# Substitutions in a nanobody directed at a DUF739 family protein

The target was a DUF739 family protein from Eubacteriales.

Target sequence: MSNEICFNYDKLKGKIKEKCDTHSNFAKQMGWSTTTMTAKINNSSDFSQSEIFKAVDILGLNTADISTYFFTPKV

Starting nanobody (VHH), numbered sequentially along the chain: EVQLVESGGGLVQAGGSLRLSCAASGFTSTILATDWYRQAPGKQRVVVASISSGGDTYYSNSVKGRFTISRDNAKNTVYLQMNSLKPEDTAVYYCAARTLDEALRRFSQYWGQGTQVTVSS

Predicted complex (target, then binder):
């Protein structure tokens, strides 16, 4: 799968703040280091399918909104 | 049966315009995004434009300002308006749909067969 599209994670970051308070708290629940968290949010590493669904469960997202949170292209 | 069918390709002189269409049918999964890729001979396939289900758009730097992606939900069709065409835009253009099956928690990607665009100088 091509990773040339960068994604806008602003809405995801907002939901993380709402549910987890900090990126560090969210990363702990994902089983990630802070380095991994930074790489994901800055488009240096992609979310895998399993990571997206783990995030959905942690943040209480509706699966109908996945494209909004994870696949909004960066302008 | 799931299908993506591209149309609108052809031969055009530099500076000209073409409008590509990608008609989607048979999808039972949610389409999260539709992408246009292109592949020039001997090169890897690269994304040139994308539109999300929410209407947000992406353009590669090589086409920004010249290409416009849009969607007609009533026709289940995504368009790529290509203006100010250059010889380096010559490629096979592919439509791709990224989908989610919510019940199975499975992402999939479907491809059309491609349409040739040739831009002569």

All structures and effects on binding described here were computed, and none was measured.

## 1. Ser53Gly

Ser53Gly, in the binder's CDR2, was predicted to be neutral. Neither the starting design nor the variant could be placed reliably on the target, so removal of the hydroxyl could not be related to any contact. The starting design remained the current lead.

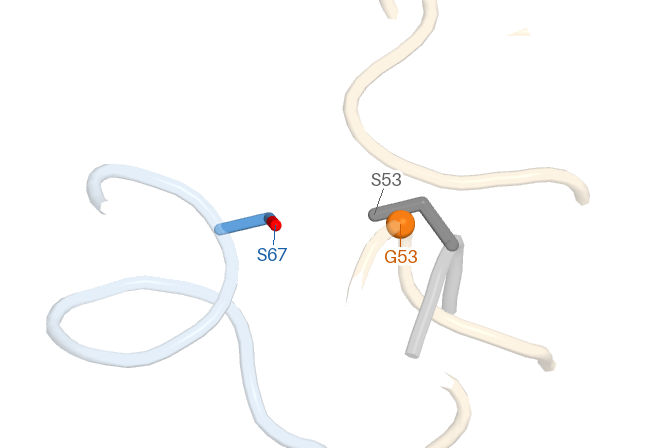
Ser53Gly near target Ser67, with the old side chain in gray, the new one in orange and target residues in blue. Dashes in these pictures mark polar contacts in a single prediction; the text counts only contacts that most of the models share.

## 2. Tyr58Ser/Arg98His/Ala103Ser

Tyr58Ser/Arg98His/Ala103Ser ranked lower than the current lead and was discarded. It removed an aromatic ring from CDR2, while in CDR3 it shortened a basic side chain and added a hydroxyl. No dependable binding mode emerged to explain the decline.

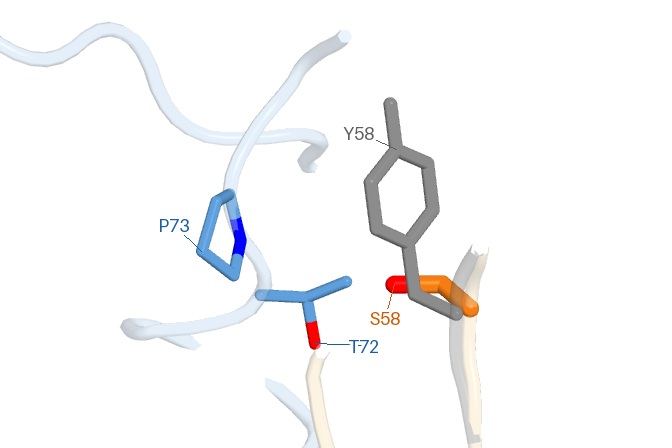
Tyr58Ser with target Thr72 and Pro73, the earlier binder superimposed on the variant's pose.

## 3. Leu32Phe/Arg105Ile/Phe107Leu

Predicted affinity was lower with Leu32Phe/Arg105Ile/Phe107Leu, which was not kept. CDR1 gained an aromatic ring, and CDR3 exchanged a positive charge and a ring for branched aliphatic groups. The binder's placement remained uncertain.

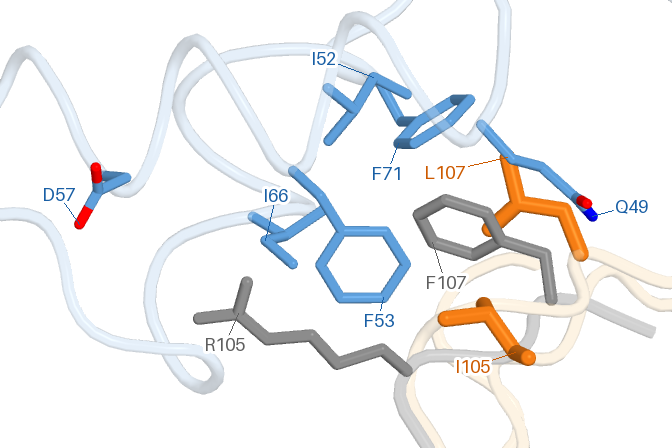
Phe107Leu and Arg105Ile with target Gln49, Ile52, Phe53, Asp57, Ile66 and Phe71.

## 4. Leu32Phe/Leu100Gly/Arg105Tyr

Leu32Phe/Leu100Gly/Arg105Tyr was predicted to be deleterious and was dropped. The same CDR1 phenylalanine was now paired with a flexible glycine and an uncharged aromatic residue in CDR3. Their effects could not be separated or traced to contacts.

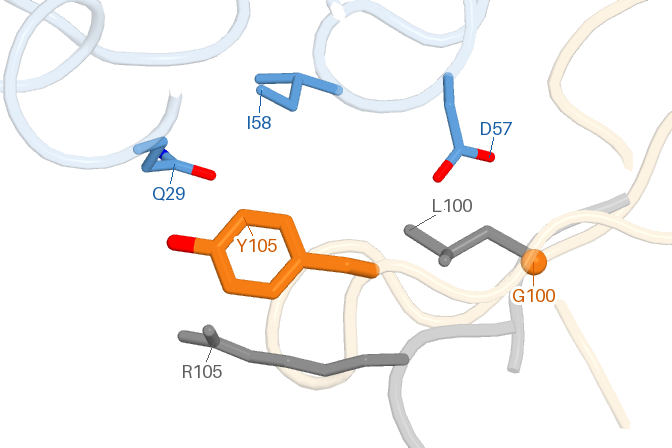
Arg105Tyr and Leu100Gly with target Gln29, Asp57 and Ile58, the earlier binder overlaid on the variant's pose.

## 5. Ser52Trp/Glu102Gln/Phe107Thr

The Ser52Trp/Glu102Gln/Phe107Thr variant ranked lower, leaving the current lead in place. A bulky indole replaced a small polar group in CDR2, and CDR3 lost a negative charge and an aromatic ring. The modelled complex was too uncertain to show which mattered.

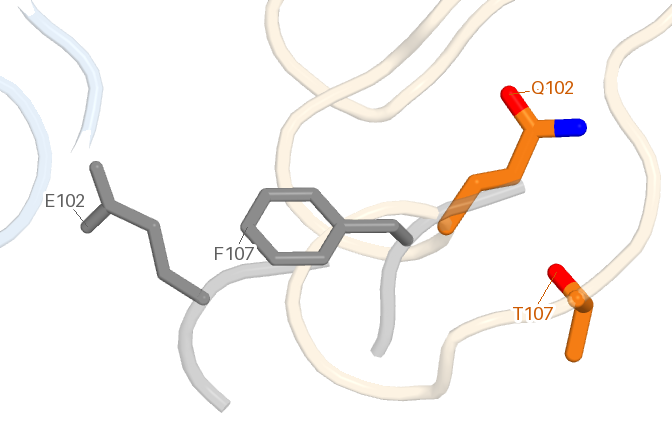
Phe107Thr and Glu102Gln, the earlier binder overlaid on the variant's pose, with no target residue near enough to draw.

## 6. Tyr58Met/Arg98Gly

Tyr58Met/Arg98Gly was predicted to be damaging and was set aside. It replaced the CDR2 ring with a flexible thioether and removed a long basic side chain from CDR3. Both positions had also changed in step 2, but neither variant offered interpretable contacts.

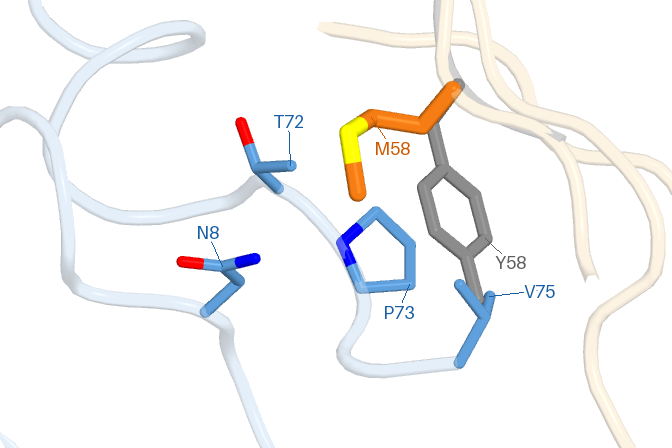
Tyr58Met with target Asn8, Thr72, Pro73 and Val75, the earlier binder superimposed on the variant's pose.

## 7. Arg98Ser/Arg105Ser

With Arg98Ser/Arg105Ser, predicted affinity was lower, and the starting design was retained. Two CDR3 arginines became small neutral residues, reducing both charge and reach. Without a credible docking geometry, the cause remained open.

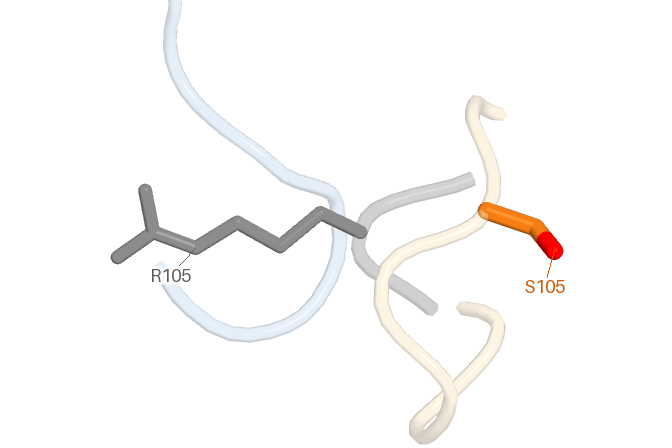
Arg105Ser, the earlier binder overlaid on the variant's pose, with no target residue within drawing distance.

## 8. Ser52Asn

The modelled interface improved with Ser52Asn, which became the current lead. The nanobody now adopted a well-defined pose, in which Asn52 of CDR2 formed a hydrogen bond to the backbone of target Phe71. An asparagine amide extends farther than a serine hydroxyl, and probably reached a main-chain group that serine could not. The tryptophan of step 5 had supplied length as well, but with much more bulk.

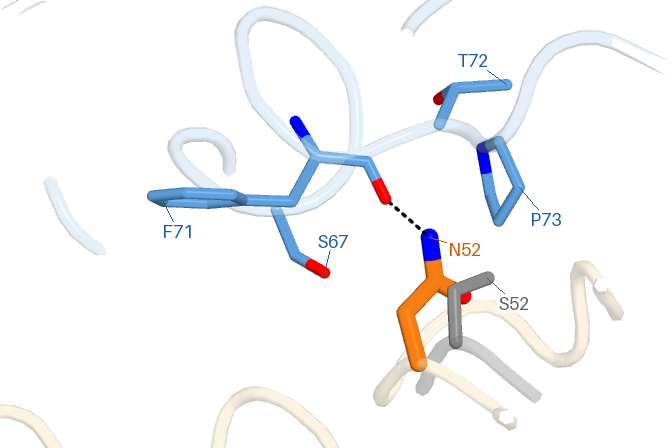
Ser52Asn with target Ser67, Phe71, Thr72 and Pro73.

## 9. Asp56Ser/Tyr58Asn/Arg98His

Asp56Ser/Tyr58Asn/Arg98His ranked far lower and was rejected. In the current lead, binder Asp56 rested against target Thr72 and Pro73, binder Tyr58 lay on target Ile5 and Pro73, and binder Arg98 grazed target Ile5, Phe7 and Phe71. The variant lost the defined pose. Removing a ring from a nonpolar patch could have contributed, although this step did not isolate any substitution.

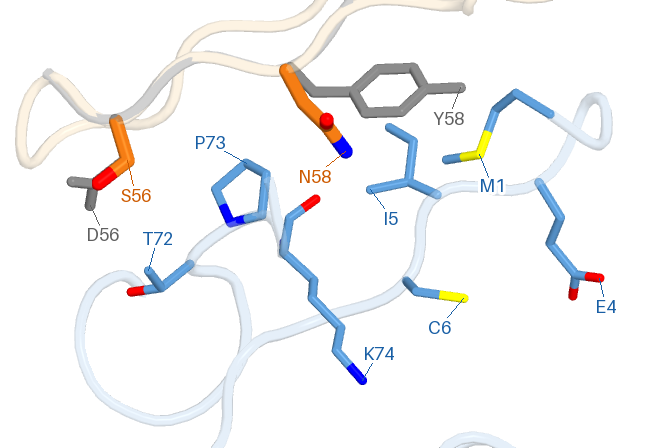
Tyr58Asn and Asp56Ser near target Ile5, Thr72, Pro73 and their neighbours, the variant overlaid on the earlier design's pose.

## 10. Ser50Glu/Arg98Tyr/Phe107Met

Ser50Glu/Arg98Tyr/Phe107Met was predicted to be strongly deleterious and was not adopted. Binder Phe107 had packed against target Gln49, Ile52 and Phe53, with a backbone hydrogen bond to Gln49, while binder Ser50 and Arg98 had both lightly touched target Ile5. The variant had no reliable placement. Loss of the ring beside the target helix, a new charge near a nonpolar residue and the altered shape at position 98 were all plausible causes.

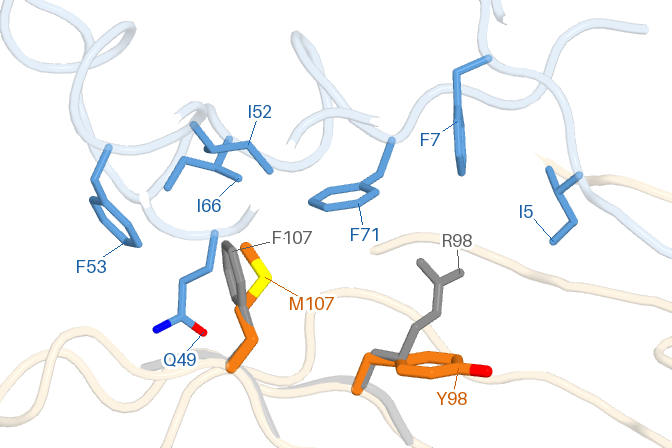
Phe107Met and Arg98Tyr with target Ile5, Phe7, Gln49, Ile52, Phe53, Ile66 and Phe71, the variant superimposed on the earlier design's pose.

## 11. Ser53Gly/Gly54Asp

Ser53Gly/Gly54Asp was predicted to be tolerated, with no net gain, and the current lead was unchanged. Binder Ser53 had hydrogen-bonded to target Ser67, which glycine only brushed. Next to it in CDR2, Asp54 replaced a marginal contact with target Ser67 by a hydrogen bond to target Thr68. One polar interaction may have offset the other.

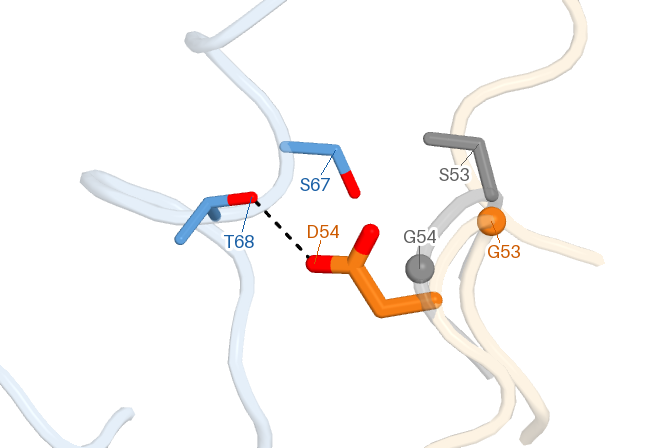
Gly54Asp and Ser53Gly with target Ser67 and Thr68.

## 12. Ala33Ile/Gly54Asp

Predicted affinity was far higher with Ala33Ile/Gly54Asp, and both substitutions were carried forward. In CDR1, Ala33 had made no consistent contact, whereas Ile33 reached the edge of a nonpolar cluster formed by target Ile5, Phe7, Phe71 and Pro73. Binder Asp54 again hydrogen-bonded to target Thr68. Elsewhere, binder Leu32 gained packing against target Ile66, and framework Tyr37 gained packing and a hydrogen bond with target Glu4.

The larger hydrophobic side chain may have helped seat the binder, since Asp54 had brought no net gain alongside Gly53 in step 11. Neither substitution was made alone, however, so the benefit belonged to the pair.

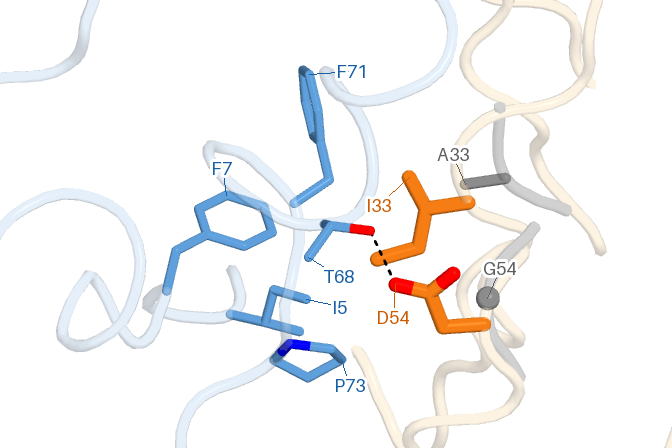
Ala33Ile and Gly54Asp with target Ile5, Phe7, Thr68, Phe71 and Pro73.

## 13. Leu32Phe/Ile33Leu/Thr57Met

The modelled interface deteriorated with Leu32Phe/Ile33Leu/Thr57Met, which was discarded. Binder Phe32 still lay against target Ser67 and Phe71, but lacked the leucine's packing with Ile66 and its backbone hydrogen bond to Ser67. Binder Leu33 traded four light contacts for packing on target Phe7 alone, and position 57 of CDR2 stayed at the fringe of target Pro73 and Val75. The contact changes suggested a poorer fit of CDR1 without singling out either residue.

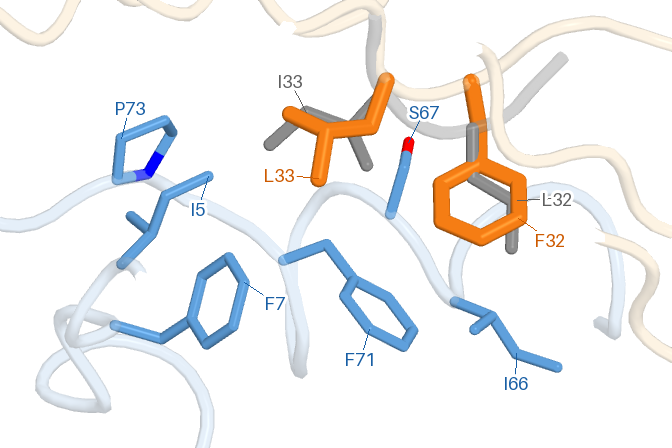
Leu32Phe and Ile33Leu with target Ile5, Phe7, Ile66, Ser67, Phe71 and Pro73.

## 14. Asp56Ser

Asp56Ser alone was predicted to be severely damaging, and the current lead was retained. Binder Asp56 had packed against target Thr72, whereas the shorter serine only skimmed Thr72 and Pro73. Binder Asn52 gained packing and hydrogen bonds with target Ser67, but binder Leu32 lost its packing on target Ile66 and its backbone bond to Ser67. Framework Tyr37 also ceased to pack against target Glu4. In this sequence background, the substitution appeared to shift the binder at the expense of contacts outside CDR2.

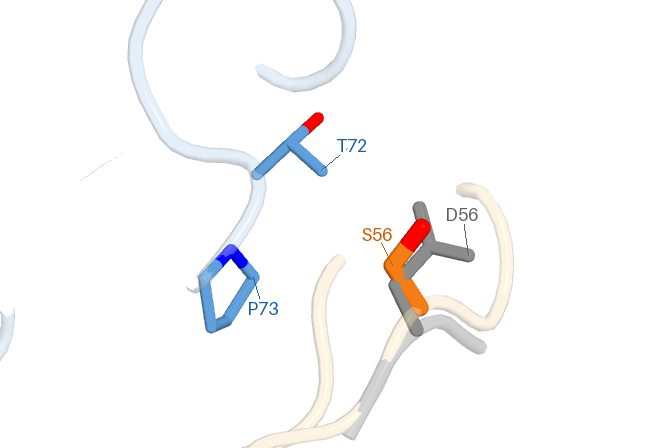
Asp56Ser with target Thr72 and Pro73.

## 15. Ile33Leu

On its own, Ile33Leu ranked lower and was not kept. As in step 13, the leucine settled on target Phe7 instead of lightly spanning Ile5, Phe7, Phe71 and Pro73. The contacts gained in step 12 between binder Leu32 and target Ile66, and between binder Tyr37 and target Glu4, disappeared. Because the two side chains are isomers of similar hydrophobicity, the result pointed to shape, with the β-branched isoleucine probably supporting the surrounding interface better.

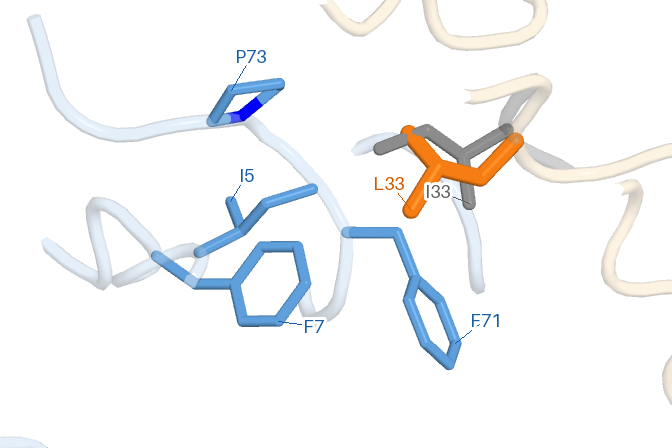
Ile33Leu with target Ile5, Phe7, Phe71 and Pro73.

## 16. Ser53Gly

Predicted affinity was essentially unchanged by Ser53Gly, so the current lead stood. The side-chain hydrogen bond to target Ser67 was lost, but the backbone bond persisted. Binder Asn52 also gained packing against target Phe71 and a hydrogen bond to target Thr72, which may have compensated. Consistent with steps 1 and 11, the hydroxyl appeared dispensable.

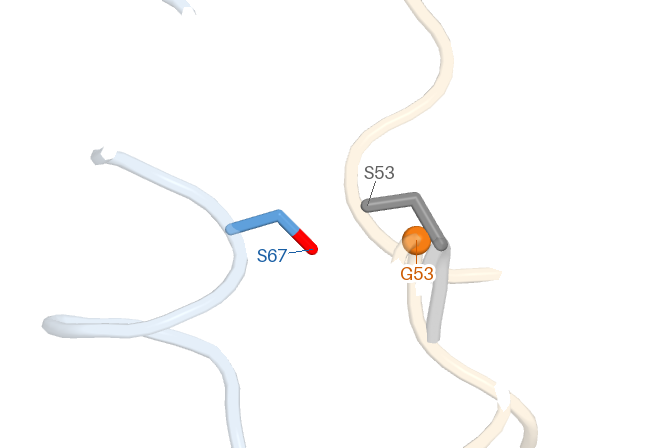
Ser53Gly beside target Ser67.

## 17. Ser50Gly

Ser50Gly, in CDR2, was predicted to be deleterious and was dropped. Serine had made glancing contacts with target Ile5 and Pro73, and glycine kept only the first. Binder Ile33 gained packing on target Phe7, and binder Asp56 moved from target Thr72 to Pro73, while binder Leu32 lost its packing on target Ile66 and its backbone bond to Ser67. The small side chain may therefore have helped position the loops despite contributing little direct contact.

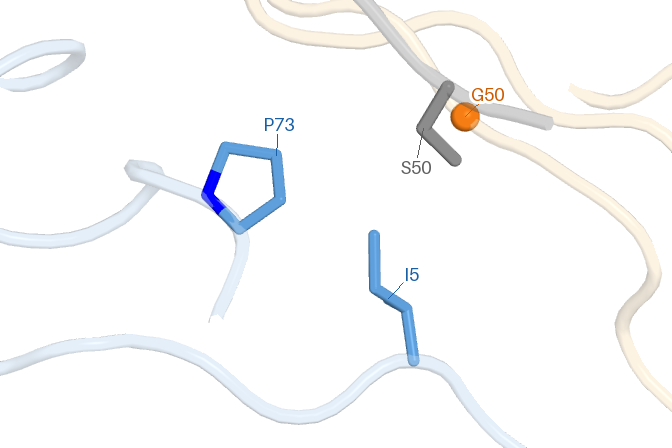
Ser50Gly with target Ile5 and Pro73.

## 18. Arg98His

The modelled interface deteriorated sharply with Arg98His, which was rejected. In CDR3, arginine had lightly touched target Ile5, Phe7 and Phe71, whereas histidine packed against Phe71 only. Binder Asp56 gained packing on target Pro73. These contacts did not explain so large a decline. Arginine's length or charge may have mattered, in keeping with the lower rank of every variant that replaced it.

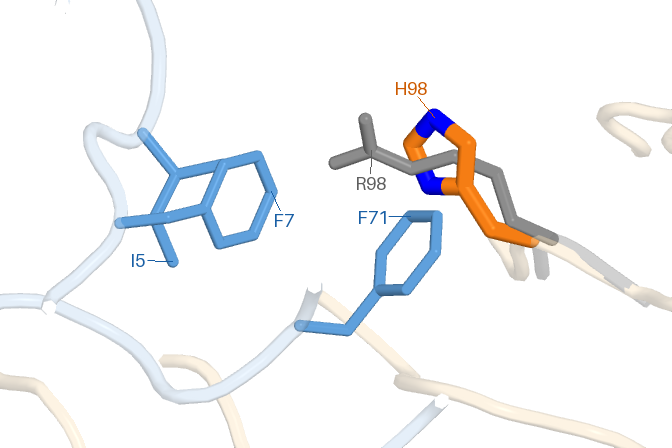
Arg98His with target Ile5, Phe7 and Phe71.

## 19. Ser53Gly/Asp56Ser/Arg106Lys

Ser53Gly/Asp56Ser/Arg106Lys was predicted to be advantageous and became the current lead. Binder Gly53 kept only the backbone hydrogen bond to target Ser67, and binder Ser56 exchanged packing on target Thr72 for slight contact with Thr72 and Pro73. In CDR3, Lys106 grazed target Gln49 and Phe53, as arginine had. Binder Asn52 gained packing on target Phe71 and a hydrogen bond to Thr72, while binder Phe107 lost its packing on target Ile66.

The losses at binder Leu32 and Tyr37 seen with Asp56Ser alone did not recur. Glycine may have let CDR2 accommodate the serine, but Arg106Lys was never examined separately, and the gain could be assigned only to the combination.

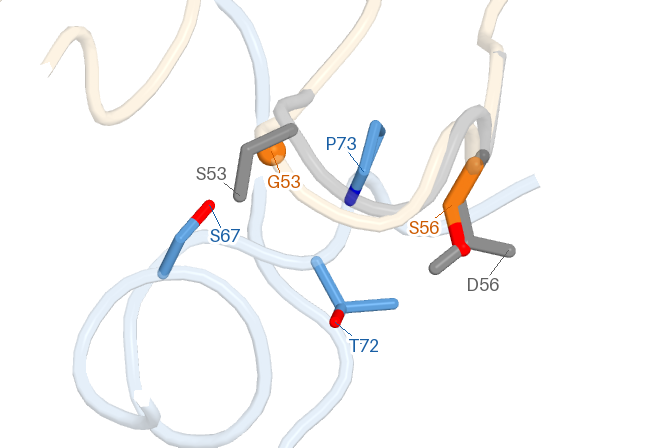
Asp56Ser and Ser53Gly with target Ser67, Thr72 and Pro73.

## Final design and preferences of the target

The best design came from step 19 and carried Ala33Ile/Ser52Asn/Ser53Gly/Gly54Asp/Asp56Ser/Arg106Lys. It ranked far higher than the starting nanobody, and its interface was modelled with confidence.

Final sequence: EVQLVESGGGLVQAGGSLRLSCAASGFTSTILITDWYRQAPGKQRVVVASINGDGSTYYSNSVKGRFTISRDNAKNTVYLQMNSLKPEDTAVYYCAARTLDEALRKFSQYWGQGTQVTVSS

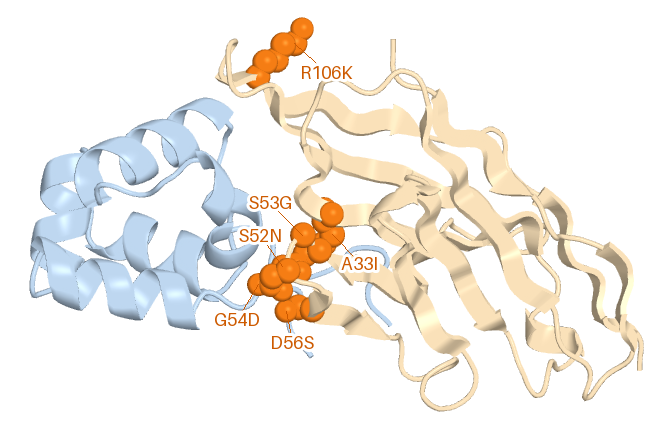
The final complex, with the target in pale blue, the binder in pale orange and side chains that differ from the start as orange spheres.

The predictions favored compact polar groups in CDR2 facing the target segment from Ser67 to Pro73. Binder Asn52 hydrogen-bonded to target Thr72 and the backbone of Ser67 and Phe71, binder Asp54 bonded to target Thr68, and position 53 needed only its backbone. In CDR1 they favored aliphatic side chains of particular shape: Leu32 against target Ile66, Ser67 and Phe71, and Ile33 against target Phe71.

Retained residues carried the rest of the interface, although their roles were not tested singly. Binder Leu100, Arg105 and the aromatic Phe107 gathered around target Phe53. Arg105 also formed a salt bridge with target Asp57, and binder Glu102 hydrogen-bonded to target Thr63. The ring of binder Tyr58 covered target Ile5 and Pro73, while framework Tyr37, Gln44, Val46 and Val47 held target Asn3 and Glu4.

The predictions disfavored leucine at binder position 33, glycine at 50 and histidine at 98, as well as every combination that replaced Leu32, Tyr58, Arg105 or Phe107. Serine at 56 was strongly disfavored alone, and was favored only in company with Gly53 and Lys106.